Student: The target is a ribosomal protein eL8/eL30/eS12/Gadd45 domain-containing protein, and the binder is a nanobody.

Target sequence: MDLKKIIKDAVRDDRAILGYDKTMKELKTKKPKMIIHANNLPKEKLENITHNSKLLGVDVKEYPDDNVNLGLFCGKPFSVSVLAIKGSEK

Starting design: QVQLVESGGGMVQPGGSLRLSCAASGFTVIDYYMSWVRRAPGKGPEWVSTIKPGTSKTSYADSVKGRFTISRDNAKNTLYLQMNSLKPEDTALYYCTAFPPVLVGLDGPAIGYWGQGTQVTVSS

Folding the sequences together gives this model.
Amino acid sequence: MDLKKIIKDAVRDDRAILGYDKTMKELKTKKPKMIIHANNLPKEKLENITHNSKLLGVDVKEYPDDNVNLGLFCGKPFSVSVLAIKGSEK
Amino acid sequence: QVQLVESGGGMVQPGGSLRLSCAASGFTVIDYYMSWVRRAPGKGPEWVSTIKPGTSKTSYADSVKGRFTISRDNAKNTLYLQMNSLKPEDTALYYCTAFPPVLVGLDGPAIGYWGQGTQVTVSS
């Protein structure tokens, strides 16, 4: 599946959680379907995302551009380093 | 005070060309992420192209690759979008945007600046 289409659809449908802190909160309280990060996410933050996602079996994908372009792609006036695609409420 | 003023829009037939300009004041365009974003009737904003600060590195949406070219003139503090081989699907209000560099790889409170837009209409 095209990663850009997945992000675009999720933002349109209000199923995207944008930002590192919000994504970490989502991981702690729910099981998101997927995590997507900008290609310049600092190493420490990427390691935290990867560790917690692996524990929950959540897919992690790299967006092929930096945080500013990911934010612009999401149609937002702010940079986005990490986002989560919401999963089922179960 | 930051100001972005777009110009160069208009009506053009399919296959035609236009060059959009964005005159910037209150900051230096080489220091910012400079982008074009468009909004077609009934659609949300769509990112078109970016030129990164301090470099000539550029990126383009798949829908415009090979047809559009982003550039800047640092002496005139101006951003350009050369649009060739225009299609009816390119009809939109085109915005110039500026994003100050934030901390590398972080979520940013950096608020992007937007111009008022310039209309491009491609019709037979």
């Amino acid at each position: 599946m095209d990663l850009k289409k997945i992000i675009k659809d999720a933002v349109r449908d209000d199923r995207a959680i944008l930002g590192y802190d919000k994504t970490m909160k989502e991981l702690k309280t729910k099981k998101p379907k997927m995590i997507i990060h900008a290609n310049n996410l600092p190493k420490e933050k990427l390691e935290n995302i990867t560790h917690n996602s692996k524990l929950l079996g959540v897919d992690v994908k790299e967006y092929p551009d930096d945080n500013v372009n990911l934010g612009l792609f999401c149609g937002k006036p702010f940079s986005v380093s990490v986002l989560a695609i919401k999963g089922s409420e179960k | 005070q930051v100001q972005l003023v777009e110009s160069g829009g208009g009506m053009v037939q399919p296959g035609g060309s236009l060059r959009l300009s964005c005159a910037a004041s209150g900051f230096t365009v080489i220091d910012y992420y400079m982008s074009w974003v468009r909004r077609a009737p009934g659609k949300g904003p769509e990112w078109v192209s970016t030129i990164k600060p301090g470099t000539s590195k550029t990126s383009y949406a798949d829908s415009v690759k090979g047809r559009f070219t982003i550039s800047r003139d640092n002496a005139k503090n101006t951003l350009y979008l050369q649009m060739n081989s225009l299609k009816p699907e390119d009809t939109a209000l085109y915005y110039c945007t500026a994003f100050p560099p934030v901390l590398v790889g972080l979520d940013g409170p950096a608020i992007g600046y937007w111009g008022q837009g310039t209309q491009v209409t491609v019709s037979s």

How does this design sit on the target?

Tutor: It has no reliably predicted position. All structures and binding outcomes here come from modelled complexes, not measurements. Residues are numbered sequentially along each chain, without an antibody numbering scheme.

Student: Assume Y33L in the binder's CDR1 and K52Y in CDR2 are introduced. Is binding predicted to drop?

Tutor: Yes, it is predicted to drop. Neither design can be placed with confidence, so contacts cannot explain why. The starting design remains the running best.

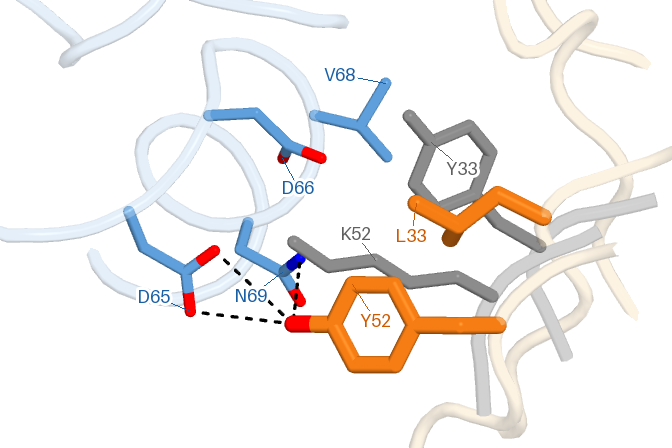
Y33L and K52Y near target D65, D66, V68 and N69, with old side chains gray, new ones orange and target residues blue. Throughout, dashed lines are the polar contacts of just the one model drawn; the description keeps to bonds found in a majority of the models.

Student: Does Y33Q, with G108E in CDR3, leave binding intact?

Tutor: Yes, and predicted binding improves greatly. A defined pose appears, in which Q33 hydrogen-bonds to target D66 and rests against target V68, while E108 only grazes target S79. Glutamine's amide plausibly suits the aspartate, though the two changes aren't separated here. Both carry forward into the new running best.

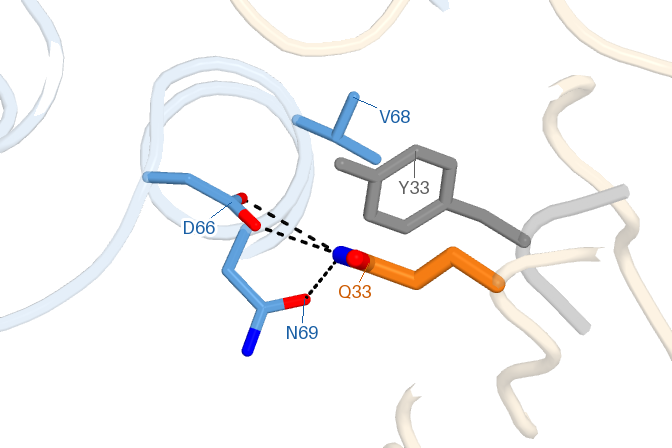
Y33Q beside target D66, V68 and N69.

Student: What is the impact of S35T with L106F on binding strength?

Tutor: Predicted strength decreases sharply. S35 lightly touches target N69 and L72, and the L106 backbone hydrogen-bonds to target N67, but the variant has no dependable pose. Added bulk at either position could be responsible.

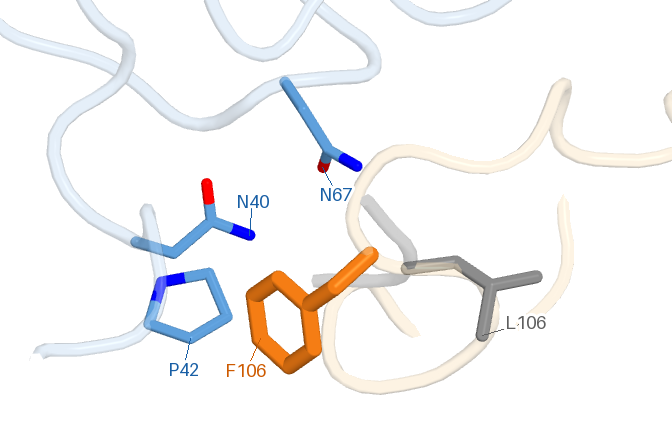
L106F near target N40, P42 and N67.

Student: Is the K52N variant better, worse, or the same as the running best?

Tutor: Far worse, by prediction. K52 forms salt bridges with target D65 and D66, and with asparagine the pose becomes uncertain. A shorter, neutral side chain probably cannot hold that acidic pair.

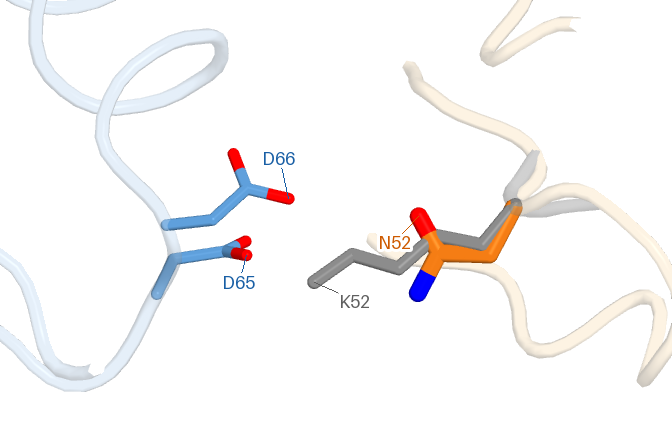
K52N laid onto the earlier design's pose, with target D65 and D66.

Student: How would you characterise the impact of G105S with A110L on the bound state?

Tutor: The modelled bound state is destabilised. L110 keeps alanine's backbone hydrogen bonds to target S79, but positions 105 and 106 lose theirs to target N67, and V104 leaves target D66. A new backbone bond from G112 to target P77 apparently doesn't compensate.

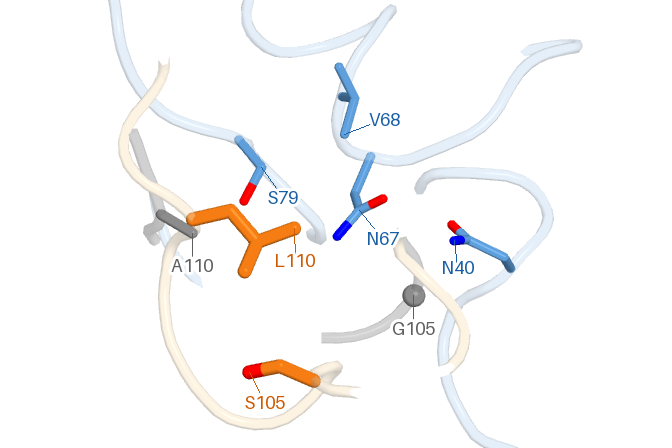
G105S and A110L with target N40, N67, V68 and S79.

Student: Should I prioritize Q33H with G105H when choosing which binders to make?

Tutor: No, expected binding falls. H33 preserves glutamine's contacts with target D66 and V68. H105 leans on target P42, but the backbone bonds from 105 and 106 to target N67 disappear. That suggests a disturbed CDR3, without clearing Q33H.

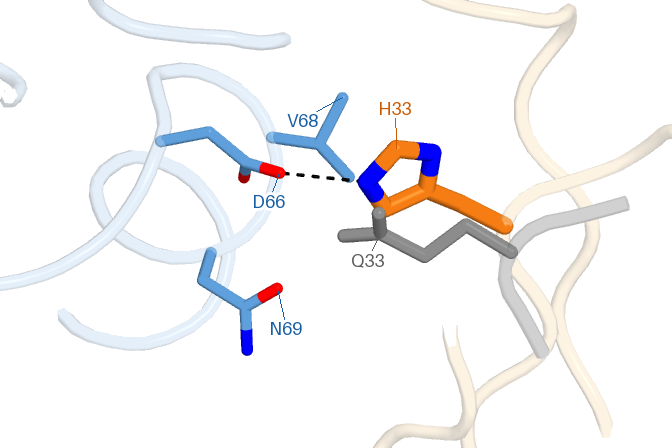
Q33H beside target D66, V68 and N69.

Student: Suppose D107Q and A110L are introduced. Is binding predicted to drop?

Tutor: Yes, a drop is predicted. D107 packs against target K45 and forms a salt bridge with it, whereas neutral Q107 finds no lasting partner. L110 again keeps its backbone bonds to target S79. E108 gains hydrogen bonds to target S81, but G105 loses its bond to target N67. The missing charge pair is a plausible cause.

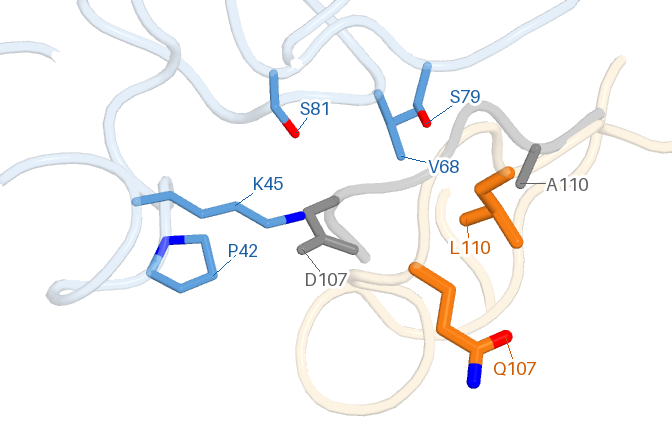
D107Q and A110L with target P42, K45, V68, S79 and S81.

Student: Does G105S alone leave binding intact?

Tutor: No, it severely impairs predicted binding. The backbone bonds from 105 and 106 to target N67 go, as does the packing of V104 on target D66 and D107 on target K45. Glycine may allow a loop shape that serine and histidine resist. The contacts don't clearly explain why the loss is milder alongside A110L.

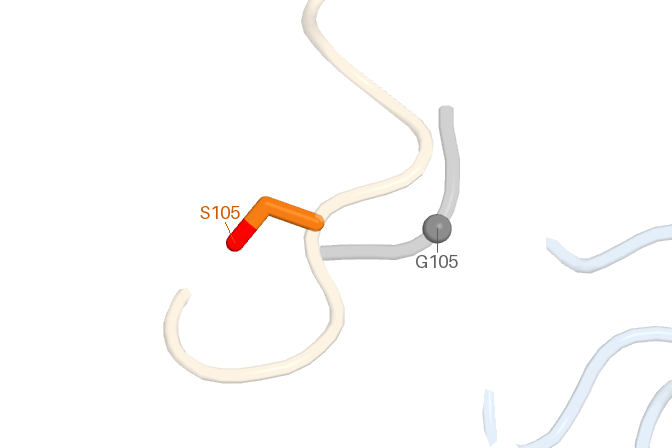
G105S with the old binder laid onto the new pose, and no target residue near enough to draw.

Student: Identify the impact of Q33K with T50F on binding strength.

Tutor: Computed strength decreases greatly. In the running best, Q33 hydrogen-bonds to target D66 and T50 to target N69; the variant cannot be placed reliably. Lysine might seem suited to an aspartate, but phenylalanine simultaneously removes a hydroxyl and adds bulk, so neither can be judged alone.

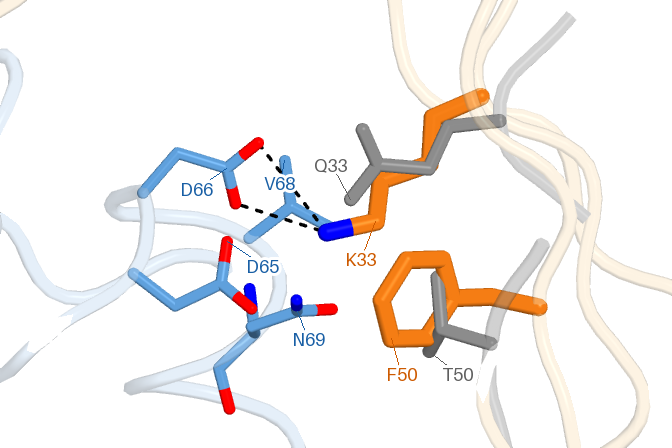
Q33K and T50F near target D65, D66, V68 and N69.

Student: Is S35Y with E108Y better, worse, or the same as the running best?

Tutor: Much worse in the prediction. S35 only brushes target N69 and L72, and E108 target S79, yet the tyrosines leave no trustworthy pose. Position 35 may have little room, which would also fit S35T, although both come with a second change.

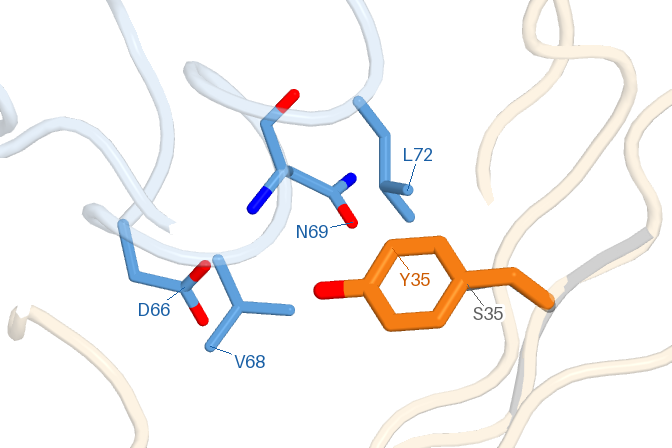
S35Y laid onto the earlier design's pose, with target D66, V68, N69 and L72.

Student: How does K52N with L106D affect the bound state?

Tutor: It is predicted to be strongly destabilised. The pose that joins K52 to target D65 and D66, and the L106 backbone to target N67, becomes uncertain. K52N does that alone, so we learn only that L106D doesn't rescue it.

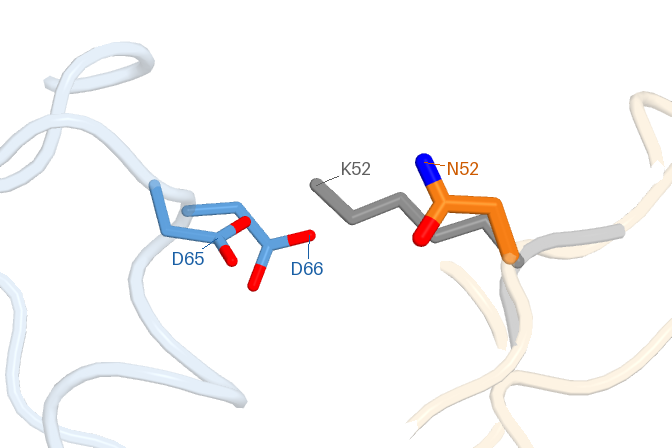
K52N from this variant laid onto the earlier design's pose, with target D65 and D66.

Student: Should I prioritize K52H?

Tutor: No, predicted binding falls, though less than with asparagine. The salt bridges give way to faint contact with target D65, D66 and N69, and W114 comes off target L72. Histidine is shorter than lysine and mostly uncharged, which supports a need for positive charge here.

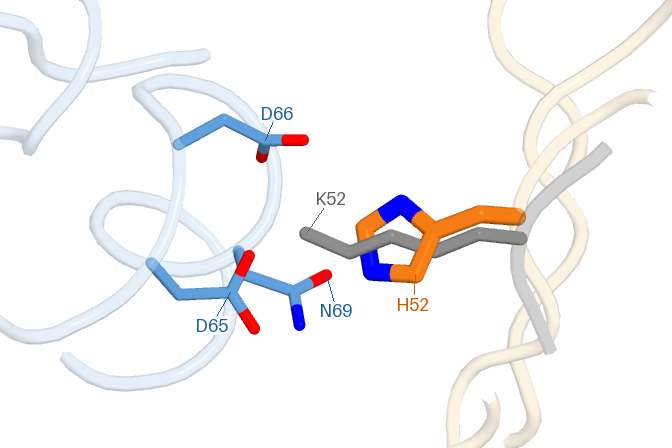
K52H beside target D65, D66 and N69.

Student: Assume Q33A is introduced. Is binding predicted to drop?

Tutor: Yes, it is predicted to drop steeply. Alanine loses the hydrogen bond to target D66 and scarcely reaches target V68. In CDR3, V104 and G105 also lose their contacts with target D66 and N67. This isolated change shows that glutamine matters, probably for both reach and hydrogen bonding.

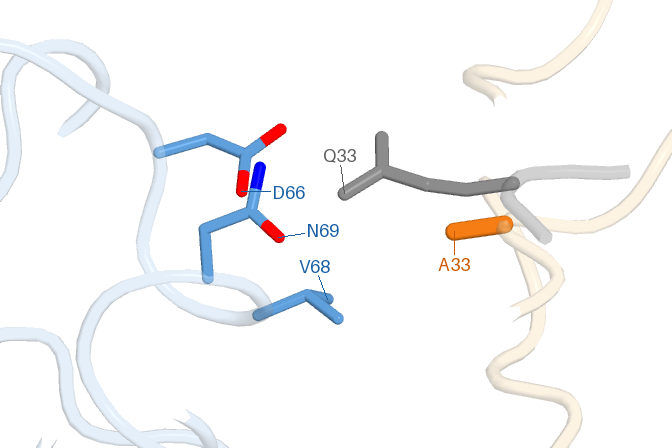
Q33A beside target D66, V68 and N69.

Student: Does V104A with E108R leave binding intact?

Tutor: No, modelled binding is impaired. V104 packs against target D66, whereas alanine merely skims target N40, N67 and V68. Position 108 hardly touches target S79 with either charge. Elsewhere, I111 leaves target F78 and W114 leaves target L72, so looser packing may be the cost.

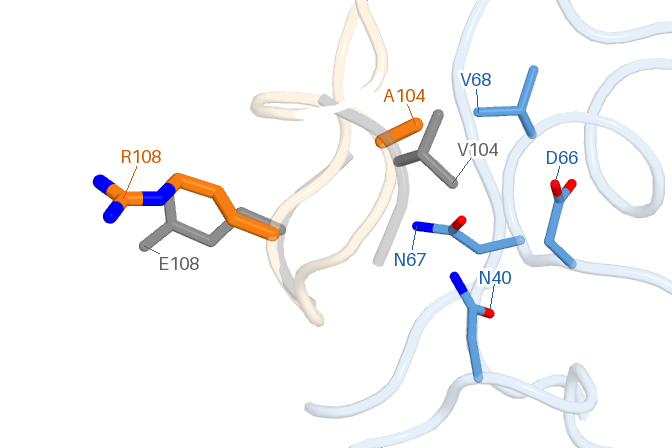
V104A and E108R with target N40, D66, N67 and V68.

Student: What is the impact of L103G on binding strength?

Tutor: Predicted strength decreases. L103 has only glancing contact with target N67 and V68, and glycine has none that persists. Its neighbours V104 and G105 also let go of target D66 and N67, so leucine may help hold the loop's shape.

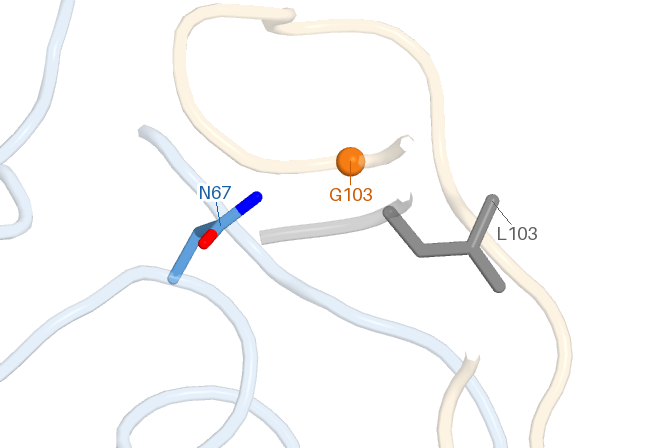
L103G near target N67.

Student: Is I111Y better, worse, or the same as the running best?

Tutor: Better, by prediction. In CDR3, I111 packs against target F78, while tyrosine covers both P77 and F78 of that target loop. A broad aromatic ring likely suits the proline and phenylalanine rings. I111Y joins Y33Q and G108E in the running best.

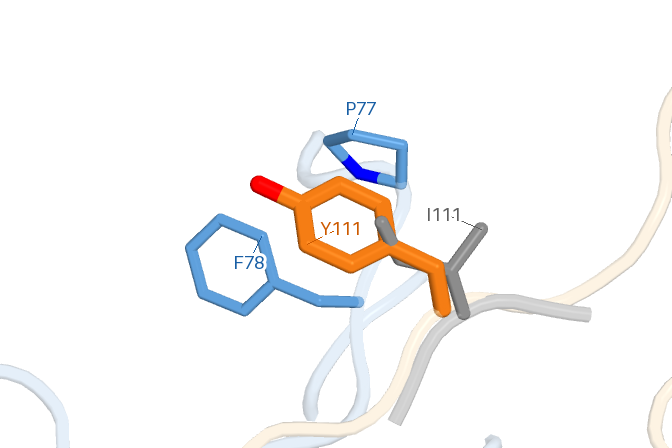
I111Y beside target P77 and F78.

Student: How would you characterise the impact of L106D with Y111P on the bound state?

Tutor: The computed bound state is greatly destabilised. Position 106 trades its backbone bond to target N67 for a salt bridge with target K45, which D107 loses. P111 gives up tyrosine's packing and just grazes target P77, and Q33 loses its bond to target D66. New contacts, including a salt bridge from E46 to target K8, seem to reflect a shifted, poorer fit.

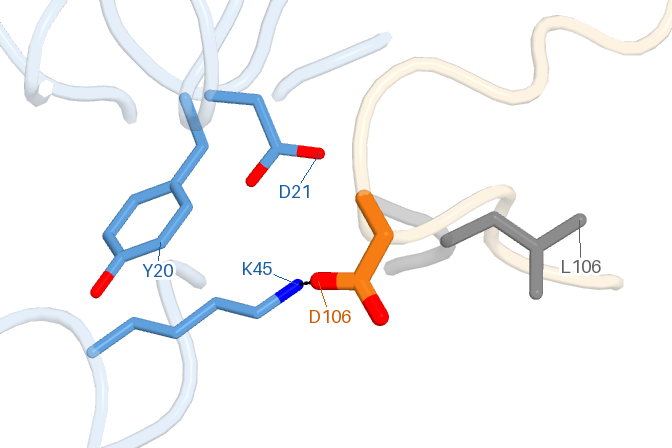
L106D with the old binder laid onto the new pose, near target Y20, D21 and K45.

Student: Should I prioritize F99V with A110D?

Tutor: No, expected binding falls sharply. F99 lies against target V68 and L72, and the A110 backbone pairs with target S79, but the variant has no convincing pose. Shrinking a hydrophobic contact or placing a charge beside that pairing could each hurt.

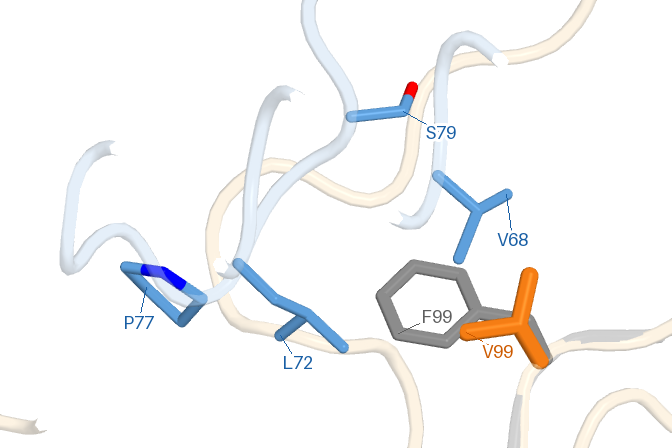
F99V laid onto the earlier design's pose, with target V68, L72, P77 and S79.

Student: Suppose S59R and L106T are introduced. Is binding predicted to drop?

Tutor: No, it's predicted to rise. S59 in CDR2 scarcely reaches target D65 and N69, whereas arginine forms a salt bridge with that aspartate. T106 keeps the backbone bond to target N67, while F99 gains packing on target F78 and E108 hydrogen-bonds to the backbone of target D21. More positive charge at the acidic patch is a reasonable explanation, but neither change is isolated. Both carry forward.

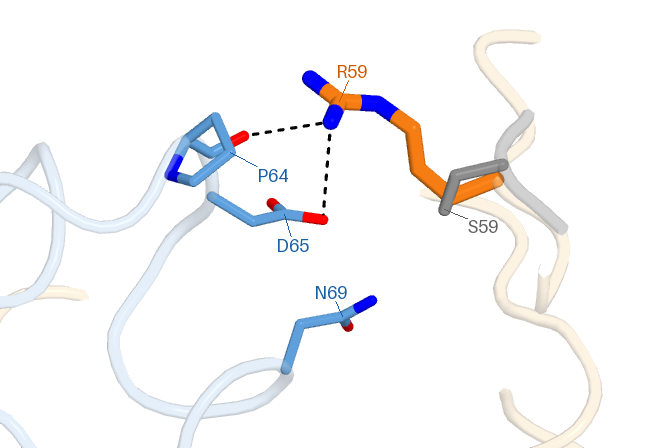
S59R near target P64, D65 and N69.

Student: Which design is best overall?

Tutor: The one carrying Y33Q, S59R, L106T, G108E and I111Y. It is predicted to bind far better than the start, with a confidently modelled interface.

Its sequence is: QVQLVESGGGMVQPGGSLRLSCAASGFTVIDYQMSWVRRAPGKGPEWVSTIKPGTSKTRYADSVKGRFTISRDNAKNTLYLQMNSLKPEDTALYYCTAFPPVLVGTDEPAYGYWGQGTQVTVSS

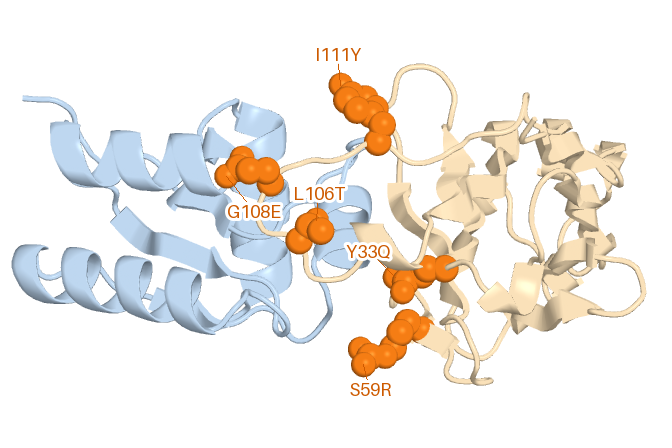
The whole final complex, with the target pale blue, the binder pale orange and side chains that differ from the start as orange spheres.

Student: What does this target want from a binder?

Tutor: The predictions favor long, positive side chains facing target D65 and D66, here K52 and R59. Beside them, they favor hydrogen-bonding groups, with Q33 reaching target D66 and N69 and the small T50 meeting target N69. D107 supplies a negative partner for target K45, as framework D62 does for target K4.

They also favor aromatic rings over the target's hydrophobic surface: Y111 on target P77 and F78, F99 on target V68, L72 and F78, and framework W47 and W114 around target L72. CDR3 contributes through its backbone too, with L103, G105 and T106 bonding to target N67 and A110 to target S79. That argues for keeping glycine at 105 and the hydrophobic side chains at 103 and 104.

The clearest things to avoid are removing the charge at 52, cutting back 33 or 103, and replacing G105. Paired changes also cast doubt on added bulk at 35 or 50, a smaller residue at 99, a neutral one at 107, and proline at 111. A new contact is seldom favored when it comes at the expense of CDR3's backbone bonds to target N67.